Q: A tyrosine on a helix marks this site on a DUF4174 domain-containing protein from Cytophagales.

The target is: MRQLLLLSMLLLPIDAQPAEPTLRQWLAERQWKNRIVLLYAPSANTPELRQQRQLFSADRPGLDERDLLVRELTADNLSATDRAYLSRTLDVPETGFQALLIGKDGGVKLRQSSPFTLKQLFSTIDGMYMRQQEMKKSRR

The starting minibinder is: DEKNDERGLEVFRNWLKNNFDSKLKKAKKEKEKEALVEKLKREGKKFQELEGSIPKKLKDKMRKEAKKFLKKFGLEKFFDE

A model of the two together, with the target as the first chain:
């Protein structure tokens, strides 16, 4: 059966297959490039995720101007490695909704159990020294 | 890791260039140059603190980059004070 032969070829060593980056790696690759909003939720149907998407849809260009990336994480789709990273390193509770703002330096700037409003998010980012330097440069 | 440190250093190098390069090239008097070095020290401290807590190892590398930058103008001695 050709299906069995393809399955056997998929059993190659893990280092021979492309691997999805861990959350830690994904964040590290974006440090000094992007600000990150991490959204942790129990499932994809969590009402706070929908609420946050709606809030962000109101000013997509404003997010882009601030180099902001949004990463949604659901408890039912997390690897053991990423679950441990969230709980042990980022101090994200395993239950409920959590939103984090991570600055370009990799530090957590905001943490809350409700969605960020754009006003809250932008006022926090626009008060950062790096953001103020960015705004001086882009006036030209 | 090392890639992250280098990205942070590149951001800092560009900050030095964008804020101080032309001003240091145009400064004629020693008093003007000293004032620019003092401003560089103050603003460099703000750079390291406003986005959060930058690790000490990376702060030390940034300090070395600032000294290297000032050496191009013969001003590195004012930085160590």
């Amino acid at each position: 059966m050709r299906q069995l032969l393809l399955l056997s070829m998929l059993l190659l060593p893990i280092d021979a297959q492309p691997a999805e980056p861990t959350l830690r790696q994904w964040l590290a690759e974006r440090q000094w490039k992007n600000r990150i909003v991490l959204l942790y939720a129990p499932s994809a149907n969590t009402p706070e995720l929908r609420q946050q998407r709606q809030l962000f849809s109101a000013d997509r260009p404003g997010l882009d101007e601030r180099d902001l990336l949004v990463r949604e994480l659901t408890a039912d789709n997390l690897s053991a490695t990423d679950r441990a990273y969230l709980s042990r390193t980022l101090d994200v509770p395993e239950t409920g909704f959590q939103a984090l703002l991570i600055g370009k330096d990799g530090g957590v700037k905001l943490r809350q159990s409700s969605p960020f409003t754009l006003k809250q998010l932008f006022s926090t980012i626009d008060g950062m020294y790096m953001r103020q330097q960015e705004m001086k440069k882009s006036r030209r | 890791d090392e890639k992250n440190d280098e990205r942070g250093l590149e951001v800092f190098r560009n900050w030095l260039k964008n804020n101080f390069d032309s001003k240091l090239k145009k400064a004629k008097k020693e008093k003007e140059k000293e004032a620019l070095v003092e401003k560089l020290k103050r603003e460099g401290k703000k750079f390291q603190e406003l986005e959060g807590s930058i690790p000490k190892k990376l702060k030390d590398k940034m300090r070395k980059e600032a000294k290297k930058f000032l050496k191009k103008f013969g001003l590195e001695k004012f930085f160590d004070e």

What evidence are we using?

A: Every structure and outcome is computed, with no experimental confirmation. Each variant mutates the reference, the best binder so far.

Q: Take N18D in helix 1 and S53D in a loop. The old residues only graze target Lys137 and Asp105, respectively. Should I worry about binding?

A: No, it is predicted to improve, and this becomes the reference. Asp18 forms a salt bridge with target Lys137, while Asp53 brushes target Asp105 and Lys109. The charge pairing probably helps, though neither mutation is isolated.

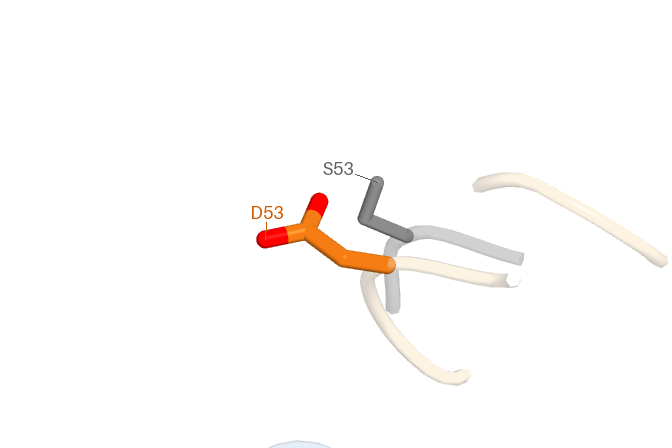
S53D, with no target residue near enough to draw; close-ups show old side chains gray, new ones orange and target residues blue. Each close-up shows one of several predicted models, with close polar atoms joined by dashes; some don't hold up in repeat predictions, and the text doesn't count them.

Q: Is F47R with L58F an upgrade? Phe47 in helix 2 touches target Met130, and Leu58 in helix 3 touches target Trp32.

A: No, it's a predicted downgrade. No reliable pose emerges, but arginine may be a poor partner for oily methionine.

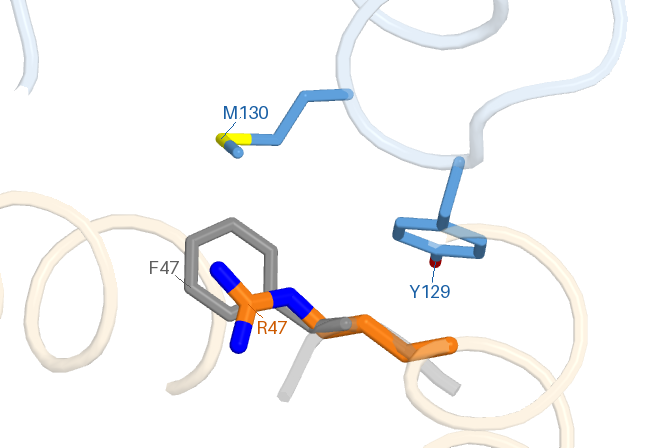
F47R with target Tyr129 and Met130.

Q: With W15I and D21G in helix 1, is the binder less sticky? Trp15 hydrogen-bonds to target Tyr129 and also touches Gln133; Asp21 makes no lasting contact.

A: No, it's predicted to be much stickier, so both mutations carry forward. Ile15 touches the same residues without the hydrogen bond, and binder Val11 reaches target Met130. A smaller side chain may let the helix settle closer, though Gly21 could contribute.

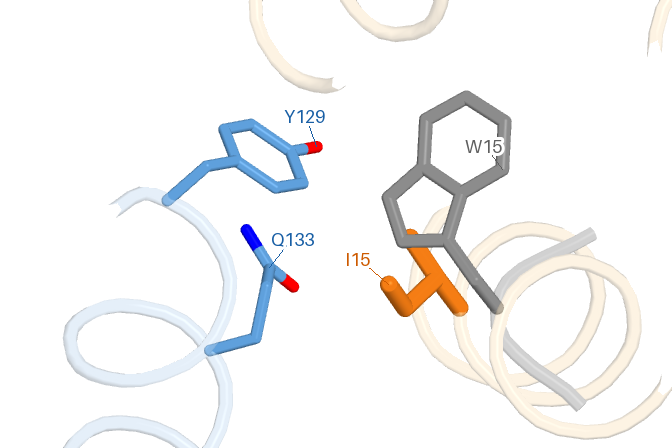
W15I with target Tyr129 and Gln133.

Q: Might N4Q, R7Q, V11T and E51W wreck binding? Asn4 and Arg7 hydrogen-bond around target Ala28 and Gln31. Val11 touches target Met130, and Glu51, in helix 2, hydrogen-bonds to the target's backbone at Tyr129 and Met130.

A: Yes, predicted binding is far worse, with no dependable pose. Tryptophan cannot accept hydrogen bonds as glutamate does, which is one possible cause.

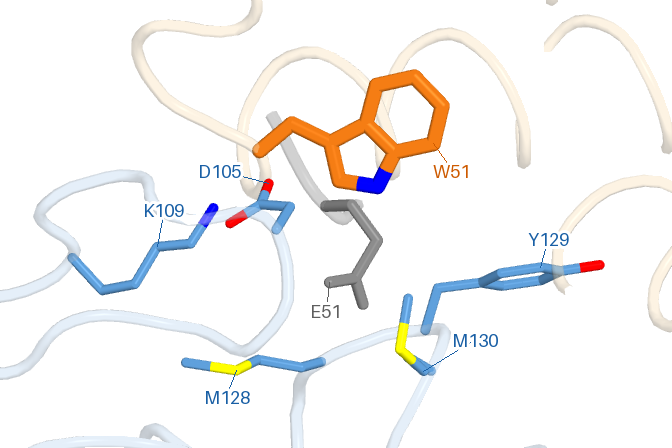
E51W with target Asp105, Lys109, Tyr129 and Met130.

Q: Do K29S, E34L, Q48F and D60E beat the reference? These positions, spread from the first loop to helix 3, have no steady target contact.

A: Yes, it's a predicted upgrade and the new reference. The replacements make no steady contact either. Binder Glu51 now nestles against target Tyr129, but the contacts don't clearly explain the gain.

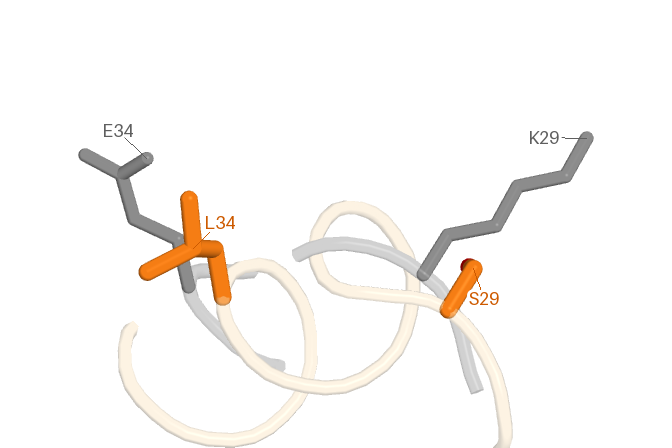
K29S and E34L, with no target residue near enough to draw.

Q: Do R7G, E43D, F47H and E51K reduce stickiness? Arg7 bonds to the target's backbone, while the other three, in helix 2, surround target Tyr129.

A: Yes, greatly, in the prediction, and the pose is uncertain. Lysine at 51 probably cannot replace an acid facing backbone NH groups, and glycine may loosen helix 1.

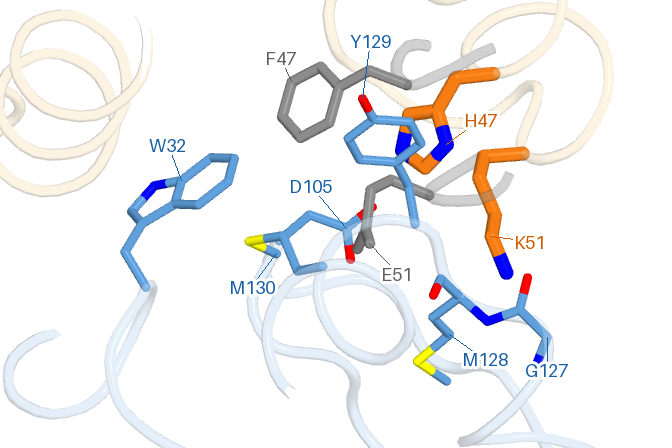
E51K and F47H laid onto the earlier pose, with target Trp32, Asp105, Tyr129 and Met130.

Q: Should E51N with L58F worry me? Glu51 grips the target's backbone at Tyr129 and Met130, and Leu58 rests against target Trp32.

A: Yes, binding is predicted to worsen sharply. Phe58 still meets Trp32, but Asn51 retains only a backbone hydrogen bond with target Lys109. Shorter and neutral, it probably cannot reach glutamate's other partners, though Phe58 may share the blame.

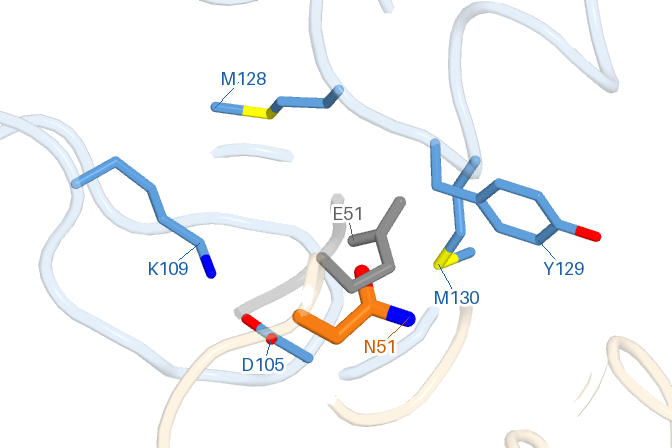
E51N with target Lys109, Tyr129 and Met130.

Q: Are V11D, I15L, N19S and L50Y an improvement? Val11 touches target Trp32 and Met130, Ile15 and Leu50 flank target Tyr129, and Asn19 hydrogen-bonds to target Gln133.

A: No, they're a large predicted downgrade, without a convincing pose. Burying aspartate in valine's nonpolar spot is a plausible cause.

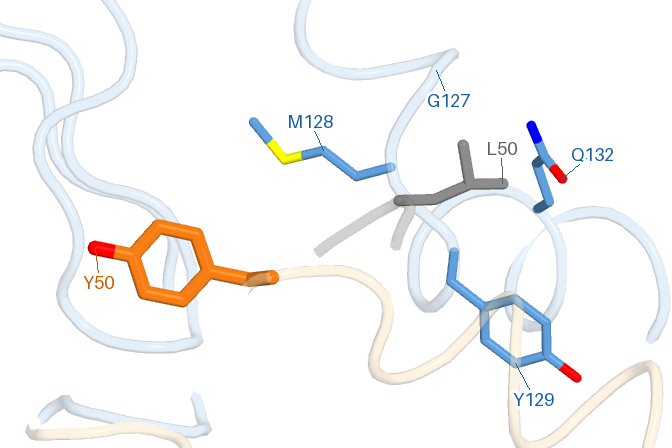
L50Y laid onto the earlier pose, with target Met128, Tyr129 and Gln132.

Q: Is the binder less sticky with F47W and L50M? Both old residues lie against target Tyr129 from helix 2, and Phe47 also meets Met130.

A: Yes, it's predicted to be less sticky. Those contacts persist and Trp47 adds target Trp32, but binder Glu51 loses its backbone bond to target Lys109. The larger ring may displace its neighbours.

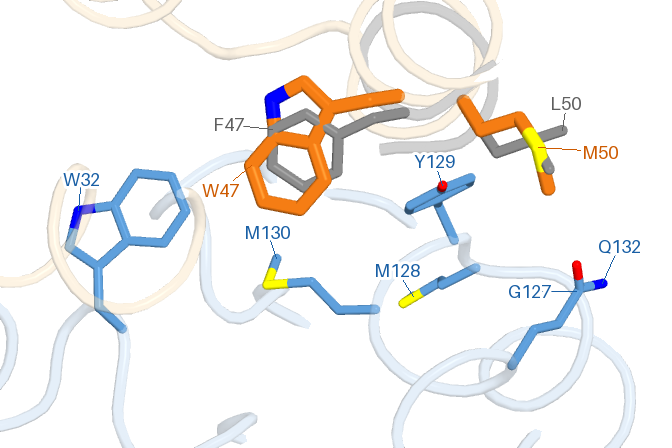
F47W and L50M with target Trp32, Tyr129 and Met130.

Q: Could N19L and I54E hurt? Asn19 hydrogen-bonds to target Gln133, and Ile54, in a loop, leans on target Trp32.

A: Yes, predicted binding falls steeply. Leu19 only skims the target, Glu54 lets go, and the binder shifts. Each swap seems mismatched: leucine offers no side-chain hydrogen bond, and glutamate covers a ring poorly.

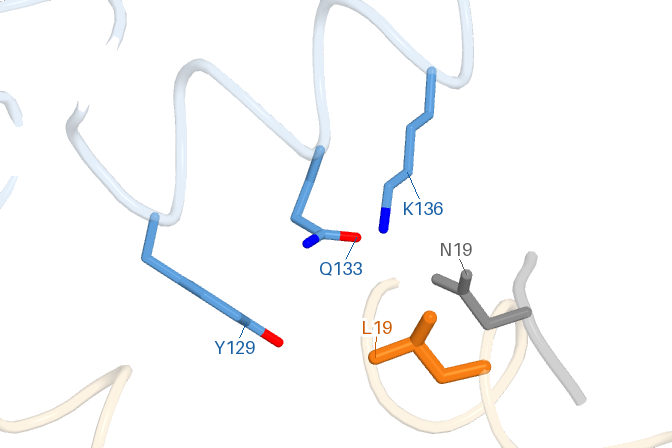
N19L with target Tyr129, Gln133 and Lys136.

Q: Is N4I, D18N, E43K and F47L a step up? Asn4 bonds to target Gln31, Asp18 pairs with target Lys137, Glu43 bonds to target Tyr129, and Phe47 touches that tyrosine and Met130.

A: No, it's a big predicted step down. Ile4 touches the target without hydrogen bonds, the salt bridge disappears, and Leu47 misses Met130. Lys43 also sits near target Lys136, where like charges probably repel.

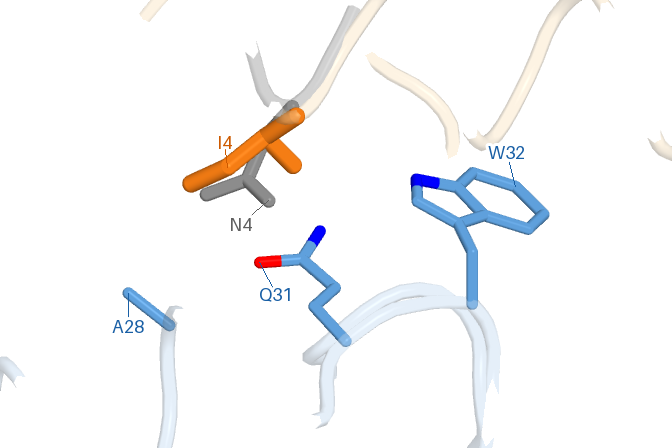
N4I with target Ala28, Gln31 and Trp32.

Q: Do R7Y, L50A, I54F and L58V weaken the grip? Leu50 touches target Tyr129, and the others surround target Trp32.

A: Yes, the predicted grip is far weaker, with no trustworthy pose. Shortening the leucines may leave gaps, while the new rings may crowd the tryptophan.

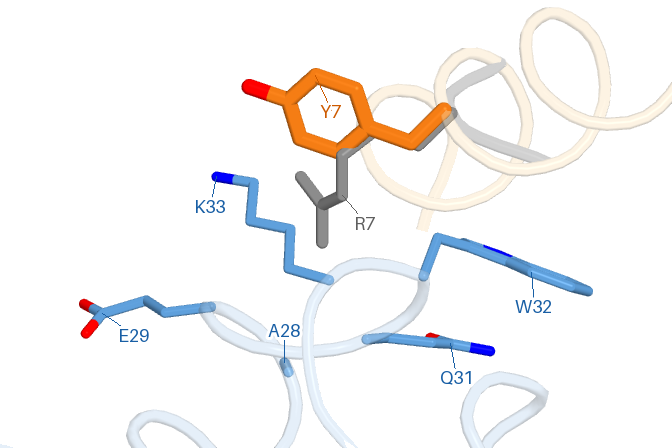
R7Y with target Ala28, Gln31, Trp32 and Lys33.

Q: Are K46F and E51I a concern? Lys46 lies along target Tyr129, and Glu51 bonds to the backbone there.

A: Yes, binding is expected to be much worse. Phe46 keeps the tyrosine contact, but Ile51 merely touches target Asp105. Losing glutamate's hydrogen bonds is the likelier cause.

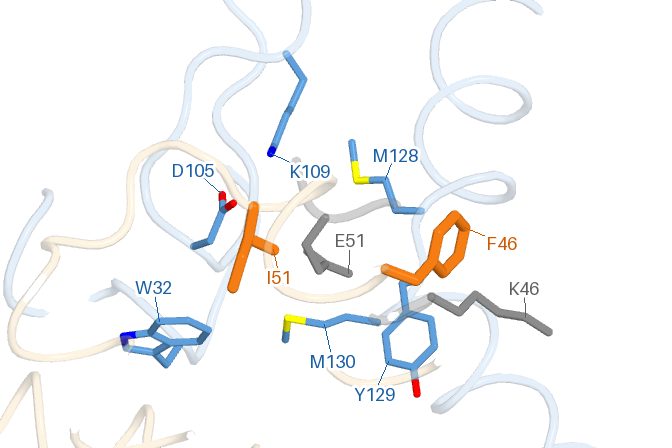
E51I and K46F with target Asp105, Tyr129 and Met130.

Q: Are D1P, N4H, I15A and E51Y an upgrade? Asp1 has no steady contact, Asn4 bonds to target Gln31, and Ile15 and Glu51 meet target Tyr129.

A: No, they're a large predicted downgrade, and placement is uncertain. Alanine may cover too little of the ring, and tyrosine lacks the acid that seems to suit position 51.

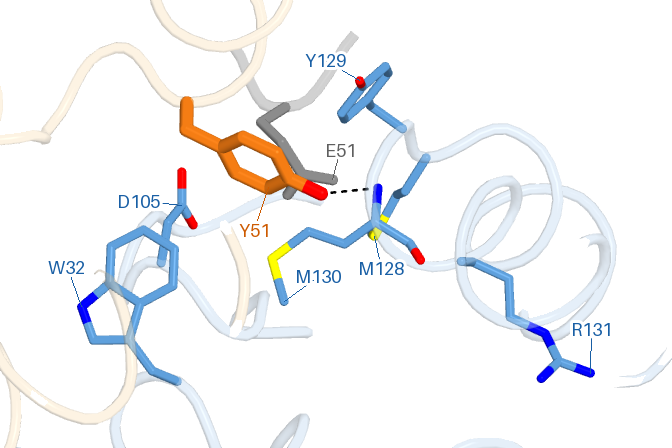
E51Y with target Asp105, Tyr129 and Met130.

Q: Do R7Q and E43Q make it less sticky? Arg7 touches target Trp32 and bonds to the backbone of target Ala28 and Gln31; Glu43 bonds to target Tyr129.

A: No, it's predicted to be about equally sticky, and the reference stays. Gln7 keeps only the tryptophan contact, and Gln43 still bonds to the tyrosine. Neither charge appears essential, though the two effects could offset each other.

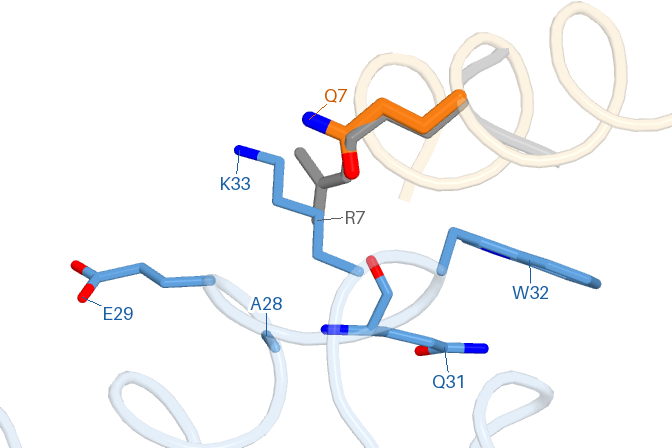
R7Q with target Ala28, Gln31, Trp32 and Lys33.

Q: Might N4T, R7F, D18Y and D53E spoil binding? Asn4 and Arg7 hold target Gln31, Asp18 pairs with target Lys137, and Asp53 now pairs with target Lys109.

A: Yes, predicted binding drops heavily, leaving no reliable pose. Polar contacts lost along helix 1 could be responsible.

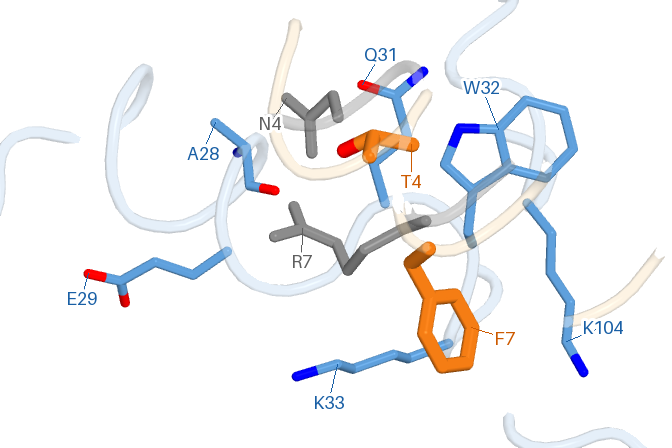
R7F and N4T laid onto the earlier pose, with target Ala28, Gln31 and Trp32.

Q: Do I15M, E43I, F47Y and D53R improve on the reference? The first three positions border target Tyr129, and Asp53 pairs with target Lys109.

A: No, the prediction is far worse, with no settled pose. Arg53 would face a like charge, and Ile43 cannot bond to the tyrosine's hydroxyl; either might matter.

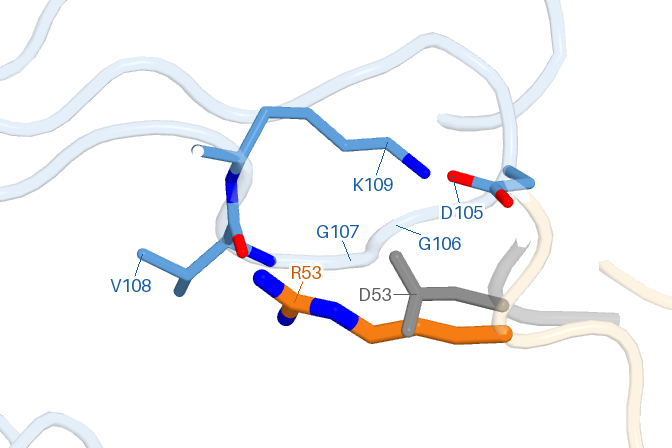
D53R laid onto the earlier pose, with target Asp105, Gly107 and Lys109.

Q: Is stickiness lower with R7I and I15W? Arg7 meets target Ala28, Gln31 and Trp32, and Ile15 touches target Tyr129.

A: Yes, the modelled loss is large, and the pose is doubtful. Restoring bulky tryptophan may undo the earlier gain, though Ile7 could also hurt.

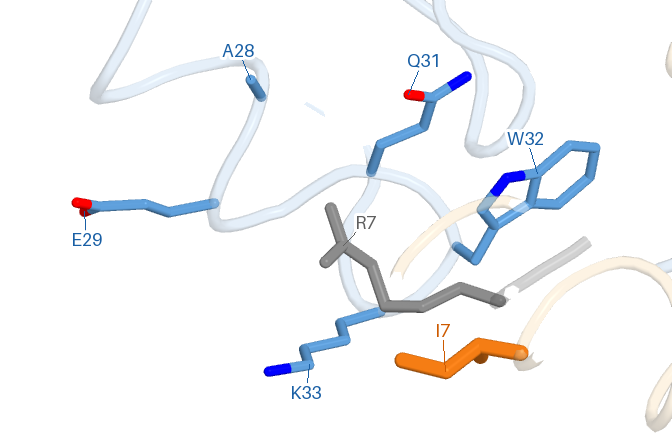
R7I with target Ala28, Gln31 and Trp32.

Q: Should I worry about D18Y and I54N? Asp18 pairs with target Lys137, and Ile54 touches target Trp32.

A: Yes, binding is predicted to worsen greatly. Tyr18 bonds to target Lys136's backbone and touches both lysines, while Asn54 still meets Trp32. These contacts probably don't replace a salt bridge and a nonpolar cover.

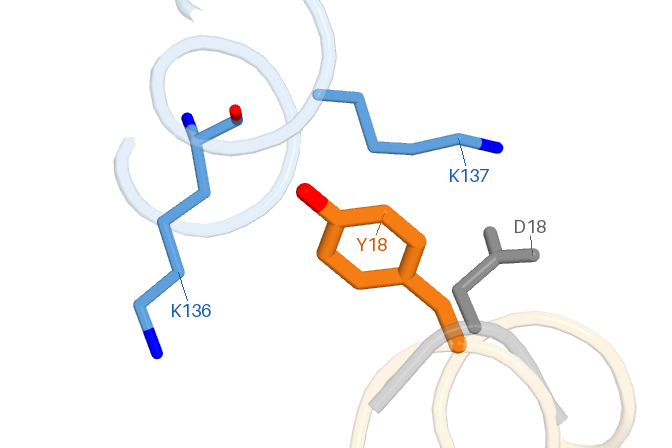
D18Y with target Lys136 and Lys137.

Q: Which design comes out best?

A: The one carrying W15I, N18D, D21G, K29S, E34L, Q48F, S53D and D60E. Its modelled interface is confident, and its predicted binding is far better than the start's.

Its sequence is: DEKNDERGLEVFRNILKDNFGSKLKKAKSEKEKLALVEKLKREGKKFFELEGDIPKKLKEKMRKEAKKFLKKFGLEKFFDE

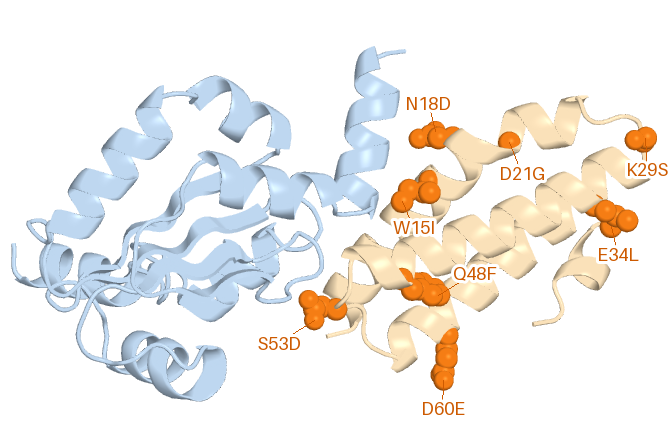
The final complex, with the target pale blue, the binder pale orange and changed side chains as orange spheres.

Q: What does this target want from a binder?

A: The predictions favor a fitted nonpolar surface: binder Val11, Ile15, Phe47 and Leu50 around target Tyr129 and Met130, and binder Ile54 and Leu58 against target Trp32. They favor glutamate at 51 for the target's backbone, since every variant replacing it fares far worse. Aspartates at 18 and 53 suit target Lys137 and Lys109, while binder Asn4, Asn19 and Glu43 supply hydrogen bonds. Glutamine appears tolerated at 7 and 43 together.

Most of these preferences are inferred from combined mutations. They argue against burying charge in the nonpolar patch, putting tryptophan at 15 or 47, and setting positive residues opposite the target's lysines.